# Substitutions in a minibinder against a Desulfatiglans receiver domain protein

The target was a putative response regulator receiver domain protein from Desulfatiglans, possibly a single domain of it, and the binder was a helical minibinder of 93 residues.

Target sequence: MGEHPSVKVLIVEKSAEISQTLKSILEKRGFDISMEPGAEKGLQLLKEGGVALAFAGSTEEGIPTLELMRKIVMQSPMTSLILISELGNEELHEKAEGYGILGNIRPQAPTDGLDELIDTFDNIHKTLRTRK

Starting binder sequence: NESEKERLFKLIWQLDRAIRMLRYYASQDDEQKERAEDQAELLEELKKKLKKKSSEKSEEKAEEALREVFAYLRNGSGAEDLDEEILEVLEAV

A model of the two together, with the target as the first chain:
Amino acid sequence: MGEHPSVKVLIVEKSAEISQTLKSILEKRGFDISMEPGAEKGLQLLKEGGVALAFAGSTEEGIPTLELMRKIVMQSPMTSLILISELGNEELHEKAEGYGILGNIRPQAPTDGLDELIDTFDNIHKTLRTRK
Amino acid sequence: NESEKERLFKLIWQLDRAIRMLRYYASQDDEQKERAEDQAELLEELKKKLKKKSSEKSEEKAEEALREVFAYLRNGSGAEDLDEEILEVLEAV
């Protein structure tokens, strides 16, 4: 009797191929997945609360990934965030500092390093309190 | 080297994540507000020291402090020695 409500994950990414790949892996790990290709709707879902982990990549609106990162972190401080981007390590180290992201996955190989990021998230999710 | 730089930056990100979550937790829980804010400030100082001077040992100590902070955020317990652990890391750096 150790079952718990599924942890809610939001994928904000316009590529259906990337989103479906991530969803398939995350569902096998027991997560409850929502996918939104648009940033406006994704941000609105985050404002509603209950999203513990988000992926942020390219969006239908075409806003810069770092701008979406800033909006997510400011609107939903308890949400852990993984970027989906081609940004280089030096740029990420400089521009993501202060926001506290979990990490970045590459759009062309979205499964590389993903399990490690999910493991890092799992170590802390059970302690996060949500306002619902 | 590049591997050491990468580990430090990932540690900085986790420090930032813990600081963000502690400050939000403080804003939501009046009983824990002062303690959580104090811990966030100690982690800010740790971040500053690590950026100036870090070693494998000081990074390992910071990772230990982070585990305790995330356990605190997870359970609301296990944080009784946390300030002392962070202070020990600050003194070692």

The site comprised the target's loop around Pro77 and Met78, a helix bearing His93, the loop from Glu97 to Gly103, and a helix bearing Ile124. The binder laid its first helix across this surface, while its second approached Glu97 and its third reached Ile124. All structures and effects on binding were computed by a model rather than measured.

## Round 1: p.Trp13Phe

With p.Trp13Phe, predicted binding was weaker than for the starting design, the initial baseline. Trp13, in the binder's first helix, lay against the target's Leu92, His93, Ala96, Ile101 and Gly103. Phenylalanine kept all of these except Gly103, suggesting that the smaller ring covered this largely nonpolar patch less fully.

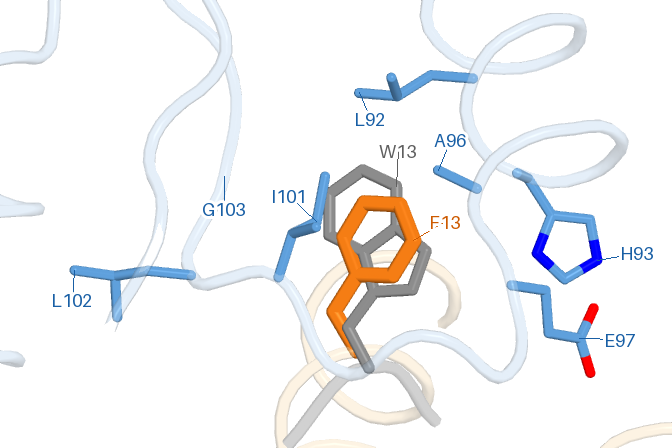
The p.Trp13Phe substitution near target Leu92, His93 and Gly103, with the old side chain gray, the new one orange and target residues blue. In every panel, a dashed line is a polar contact in that particular model; a bond that most other predictions lack is treated as absent in the text.

## Round 2: p.Arg74Gln

The p.Arg74Gln variant came out about level in the prediction, and the baseline stayed. In the third helix, Arg74 had hydrogen-bonded to the backbone of target Asn123 and touched Lys126, whereas glutamine met His125. Binder Arg17 and Met21 also lost contact with Ile124, apparently at little net cost.

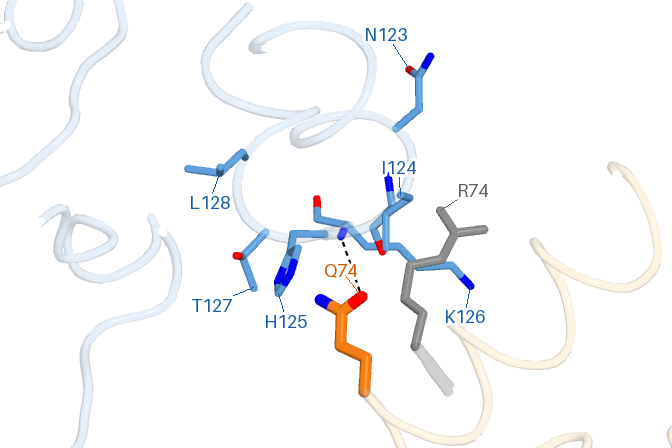
Binder p.Arg74Gln beside target Asn123, His125 and Lys126.

## Round 3: p.Arg20Gln + p.Lys47Met

Predicted binding was far weaker with p.Arg20Gln + p.Lys47Met, and the model could not place the binder reliably. Arg20, in the first helix, had rested against target Val73 and Pro77 and hydrogen-bonded to the backbone of Pro77, Thr79, Tyr99 and Gly100. Lys47, in the second, had formed a salt bridge with Glu97. Glutamine is probably too short to reproduce that network and methionine has no charge, so either substitution could have been responsible.

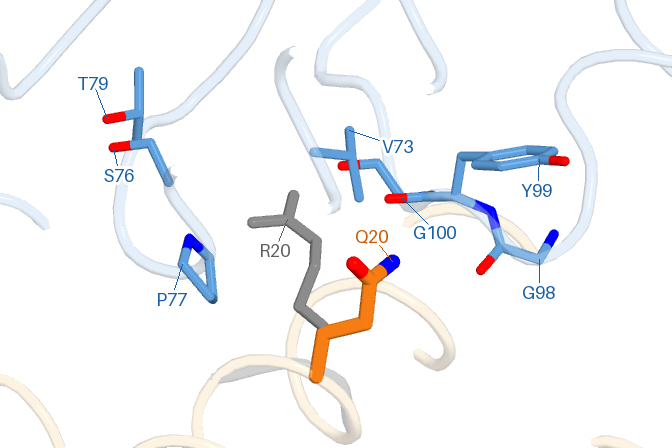
Binder p.Arg20Gln, laid onto the baseline pose, with target Pro77, Thr79, Tyr99 and Gly100.

## Round 4: p.Tyr24Asn

The p.Tyr24Asn substitution came out behind in the prediction. The first-helix tyrosine had covered target Pro77 and Met78, but asparagine reached only Pro77, and binder Met21 parted from Ile124. A broad ring probably suited this nonpolar loop better than a short amide.

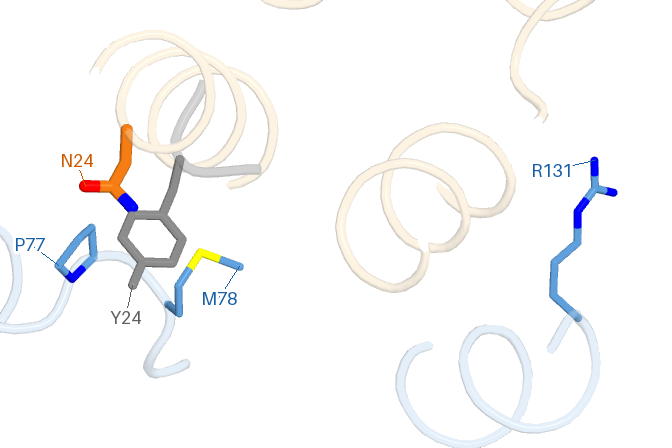
Binder p.Tyr24Asn next to target Pro77 and Met78.

## Round 5: p.Lys47Arg

Introducing p.Lys47Arg weakened predicted binding. Arginine retained the salt bridge with target Glu97 but not lysine's close packing against it, so charge alone may have been insufficient. Elsewhere, binder Arg74 shifted from Asn123 to His125, and Met21 lost Ile124.

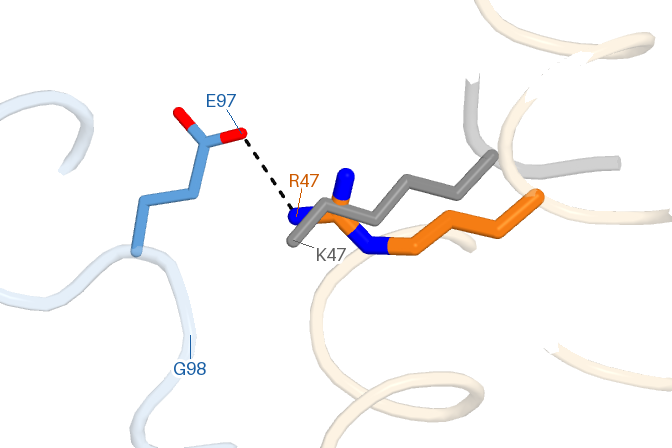
Binder p.Lys47Arg facing target Glu97 and Gly98.

## Round 6: p.Glu6His + p.Arg17Trp

The first-helix pair p.Glu6His + p.Arg17Trp fell behind the baseline in the prediction. His6 preserved the hydrogen bond to target His93 and added packing against it and Asn89. Trp17 kept Gly100 and Ile124 but lost Leu102. Binder Arg20 also lost its bond to Thr79, Arg74 its bond to Asn123, and Met21 its contact with Ile124. The bulky indole may have disturbed its neighbours, although neither substitution was tested alone.

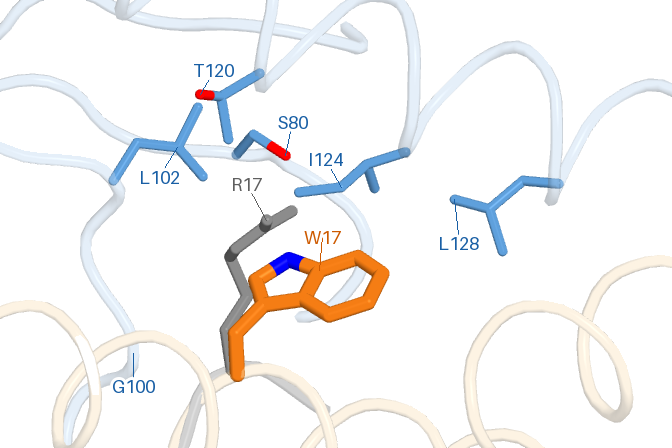
Binder p.Arg17Trp among target Gly100, Leu102 and Ile124.

## Round 7: p.Leu73Phe + p.Arg74Tyr

For p.Leu73Phe + p.Arg74Tyr, both in the third helix, predicted binding was weaker. Leu73 had only grazed target Thr127; phenylalanine met Met78, while Tyr74 exchanged Asn123 and Lys126 for Leu128. The binder shifted, bringing Arg17 against Ser80 but separating Arg20 from Thr79 and Met21 from Ile124. The added aromatic contacts seemingly did not compensate for this displacement.

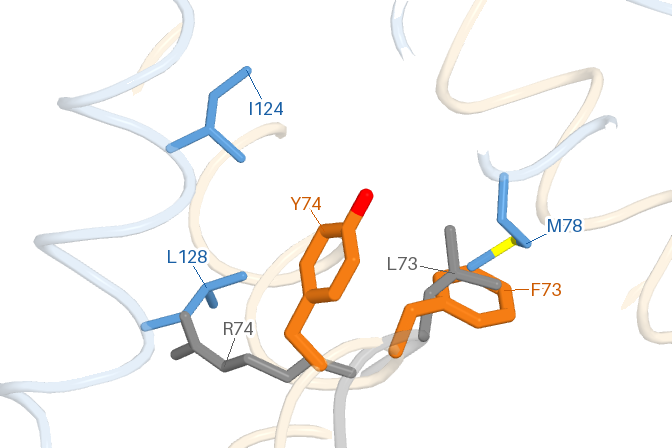
Binder p.Leu73Phe + p.Arg74Tyr with target Met78, Ile124 and Leu128, the old binder laid onto the new pose.

## Round 8: p.Arg17Asn

With p.Arg17Asn, predicted binding was stronger, and the variant became the baseline. Arginine had touched target Gly100, Leu102 and Ile124, whereas asparagine touched only Gly100, and binder Met21 again lost Ile124. These losses did not explain the gain. Possibly a long, charged side chain had been poorly accommodated among nonpolar neighbours.

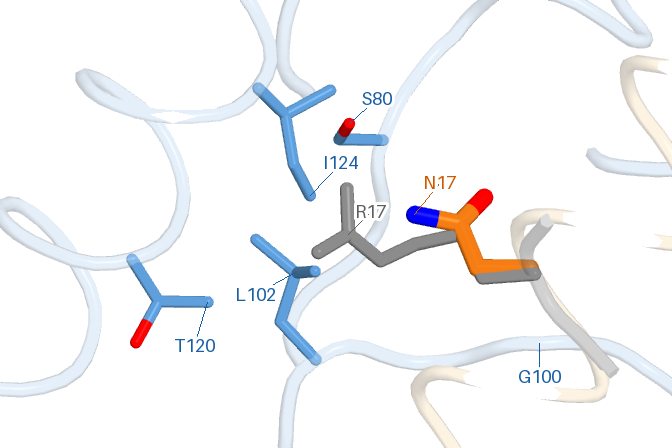
Binder p.Arg17Asn near target Gly100, Leu102 and Ile124.

## Round 9: p.Asp16Asn + p.Lys51Glu

The combination p.Asp16Asn + p.Lys51Glu came out far behind in the prediction, with no dependable binding arrangement. Asp16, in the first helix, had hydrogen-bonded to the backbone of target Gly98, and Lys51, in the second, had paired with Glu97. Reversing the lysine's charge plausibly turned attraction into repulsion, but losing the aspartate may also have mattered.

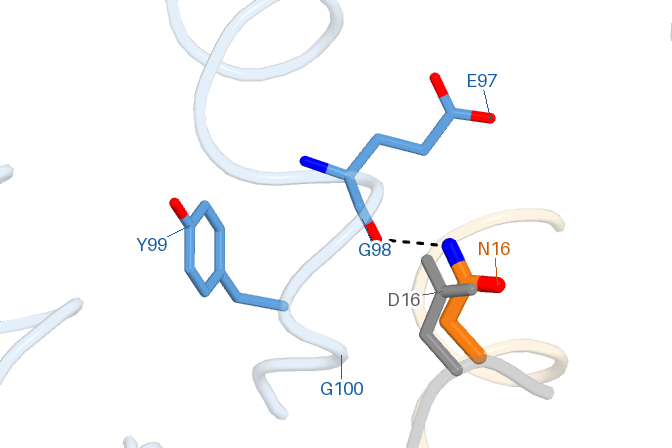
Binder p.Asp16Asn beside the target loop from Glu97 to Gly100.

## Round 10: p.Asn17Leu + p.Arg35Pro

Predicted binding grew stronger with p.Asn17Leu + p.Arg35Pro, and both were carried forward. Leucine touched target Gly100 just as asparagine had, and position 35, in the second helix, made no lasting target contact before or after. A medium-sized hydrophobic residue may suit the surroundings of Gly100, though an indirect effect of the proline could not be excluded.

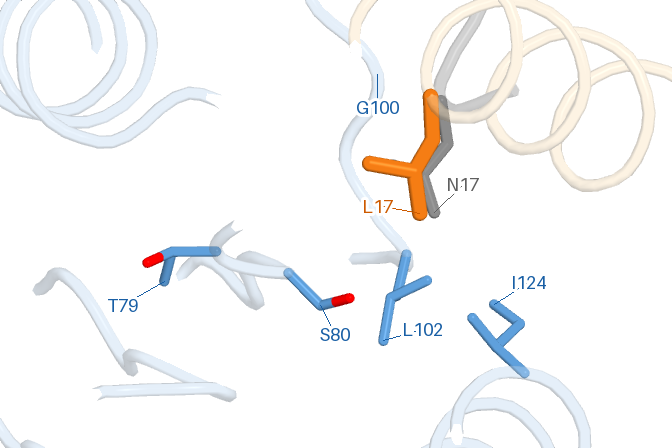
Binder p.Asn17Leu with target Gly100, Leu102 and Ile124.

## Round 11: p.Trp13Phe + p.Arg20Glu

Combining p.Trp13Phe + p.Arg20Glu made predicted binding far weaker and left the binder's placement uncertain. Phe13 alone had been a more moderate setback on the starting design, which suggested an additional cost from Glu20. A carboxylate cannot donate the hydrogen bonds that arginine offered the target's backbone carbonyls.

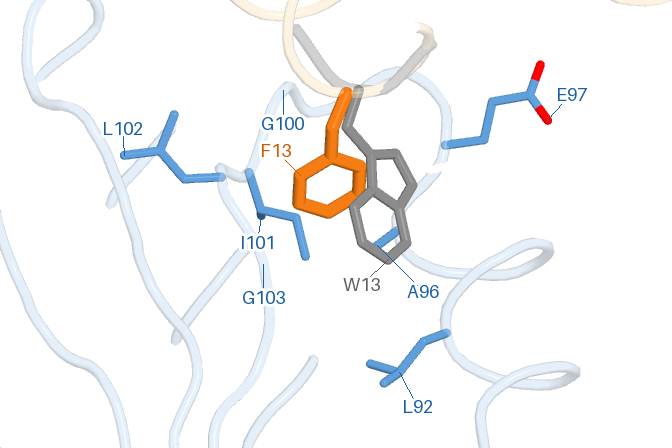
Binder p.Trp13Phe, laid onto the baseline pose, near target Leu92, Ala96 and Ile101.

## Round 12: p.Phe9Val + p.Lys48Glu

The variant p.Phe9Val + p.Lys48Glu came out ahead in the prediction and became the baseline. Valine, in the first helix, maintained phenylalanine's contact with target His93. In the second helix, Lys48 had had no consistent partner, and Glu48 sat close to the like-charged Glu97, normally an unfavorable arrangement. The contacts therefore did not account for the gain, which could not be assigned to either substitution.

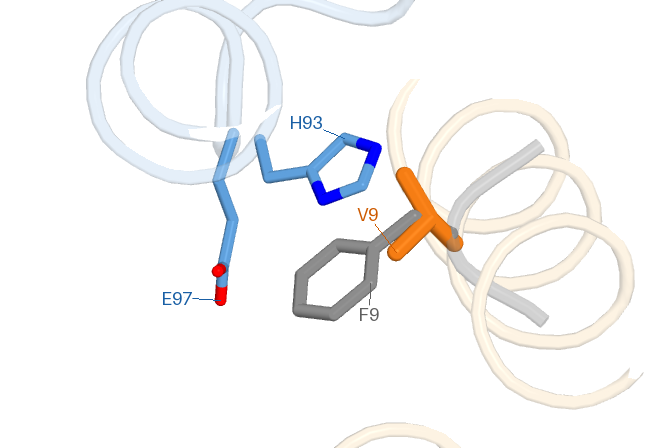
Binder p.Phe9Val beside target His93 and Glu97.

## Round 13: p.Trp13Gly

After p.Trp13Gly, predicted binding was weaker. Glycine gave up the tryptophan's broad contact from target Leu92 to Gly103 and only brushed Gly100 and Ile101. Binder Glu6 lost its hydrogen bond to His93, and Lys47 its packing and salt bridge with Glu97. The indole thus seemed both to fill the patch and to hold nearby contacts in place.

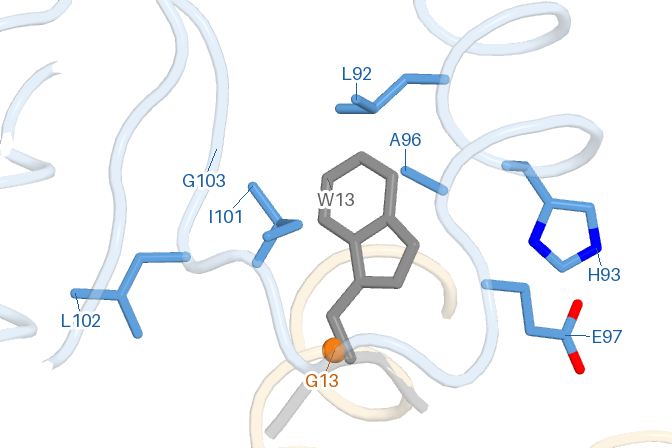
Binder p.Trp13Gly over target Leu92, His93, Ala96 and Ile101.

## Round 14: p.Ser55Thr + p.Asn75Asp

The pair p.Ser55Thr + p.Asn75Asp left predicted binding essentially unchanged and was not retained. Neither binder position, 55 in a loop or 75 in the third helix, steadily engaged the target before or after, consistent with the lack of effect.

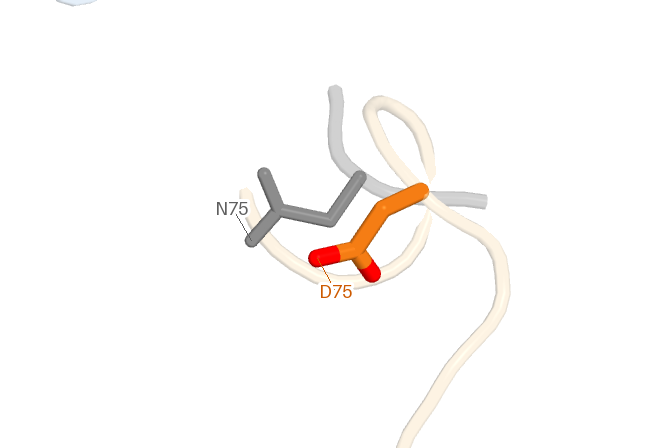
Binder p.Asn75Asp, with no target residue close enough to be drawn.

## Round 15: p.Lys10Asp + p.Phe70Glu

In the prediction, p.Lys10Asp + p.Phe70Glu finished far behind. First-helix Lys10 had formed a salt bridge with target Glu116 in the baseline, and aspartate found no stable partner. In the third helix, Glu70 touched Thr127 instead of Ile124. Binder Leu17 gained contact with Ile124, while Lys47 packed less closely with Glu97. Losing either the ion pair or the aromatic cover of Ile124 could have been costly.

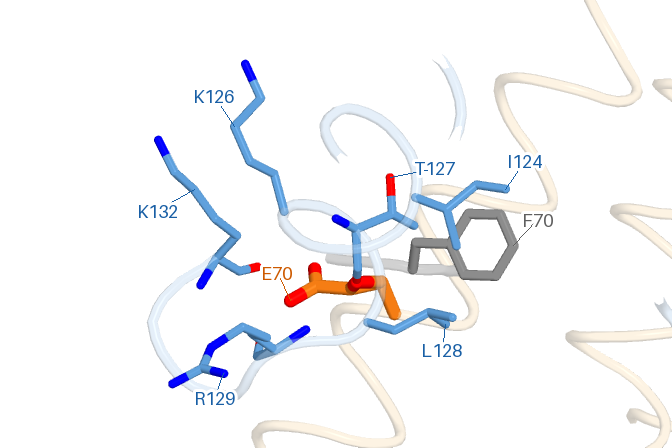
Binder p.Phe70Glu near target Ile124 and Thr127.

## Round 16: p.Leu17Asn + p.Lys47Gln

Predicted binding became far weaker with p.Leu17Asn + p.Lys47Gln. Asn17 still touched target Gly100, but neutral Gln47 no longer engaged Glu97. Binder Ile12 and Glu48 also parted from Glu97, and Lys10 lost its bridge to Glu116. Since Asn17 had served in an earlier baseline, the missing lysine was a plausible cause, though giving up leucine may have contributed.

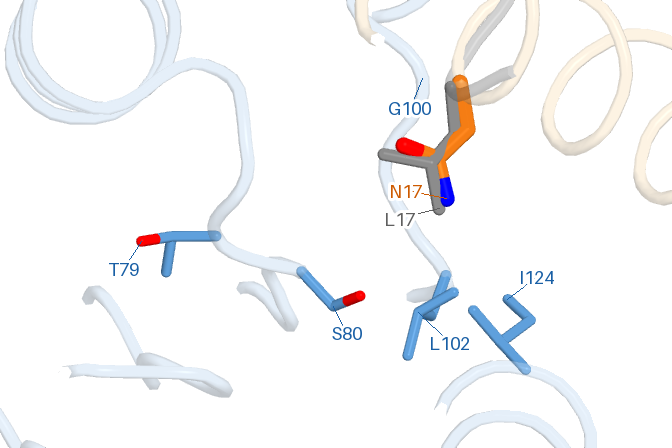
Binder p.Leu17Asn with target Gly100, Leu102 and Ile124.

## The final design

The best design arose in round 12 and differed from the start by p.Phe9Val + p.Arg17Leu + p.Arg35Pro + p.Lys48Glu. Its predicted binding was far stronger than that of the starting design, and its interface was modelled with confidence.

Final binder sequence: NESEKERLVKLIWQLDLAIRMLRYYASQDDEQKEPAEDQAELLEELKEKLKKKSSEKSEEKAEEALREVFAYLRNGSGAEDLDEEILEVLEAV

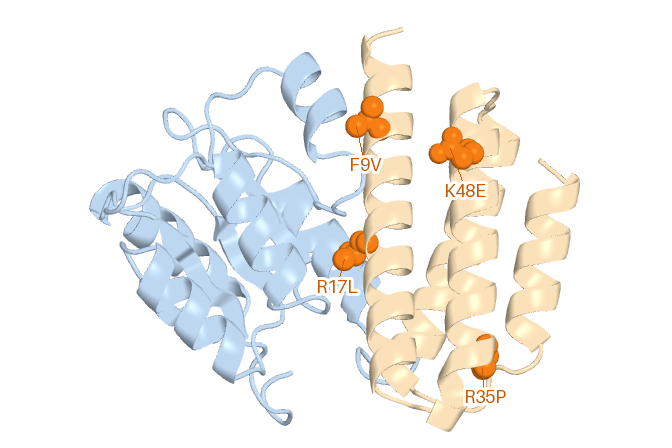
The final complex, with the target pale blue, the binder pale orange and the side chains that differ from the start as orange spheres.

## What the predictions favored

The predictions favored a binder whose first helix carried the interface, with tryptophan at 13 across the target's Leu92, His93, Ala96 and Ile101, and tyrosine at 24 over Pro77 and Met78. Binder position 17, facing Gly100, preferred a moderately sized, uncharged side chain, and valine sufficed at 9. Lysine at 47 suited target Glu97 better than arginine did.

Evidence from paired substitutions, and thus less certain, supported keeping the binder's Arg20 and Asp16 for hydrogen bonds to the target backbone, Lys51 for Glu97, Lys10 for Glu116, and Phe70 against Ile124. The changes to avoid, on these predictions, were shrinking the aromatic residues at 13 and 24, adding bulk at 17 or at 73 and 74, and removing or reversing the positive charges at 10, 20, 47 and 51.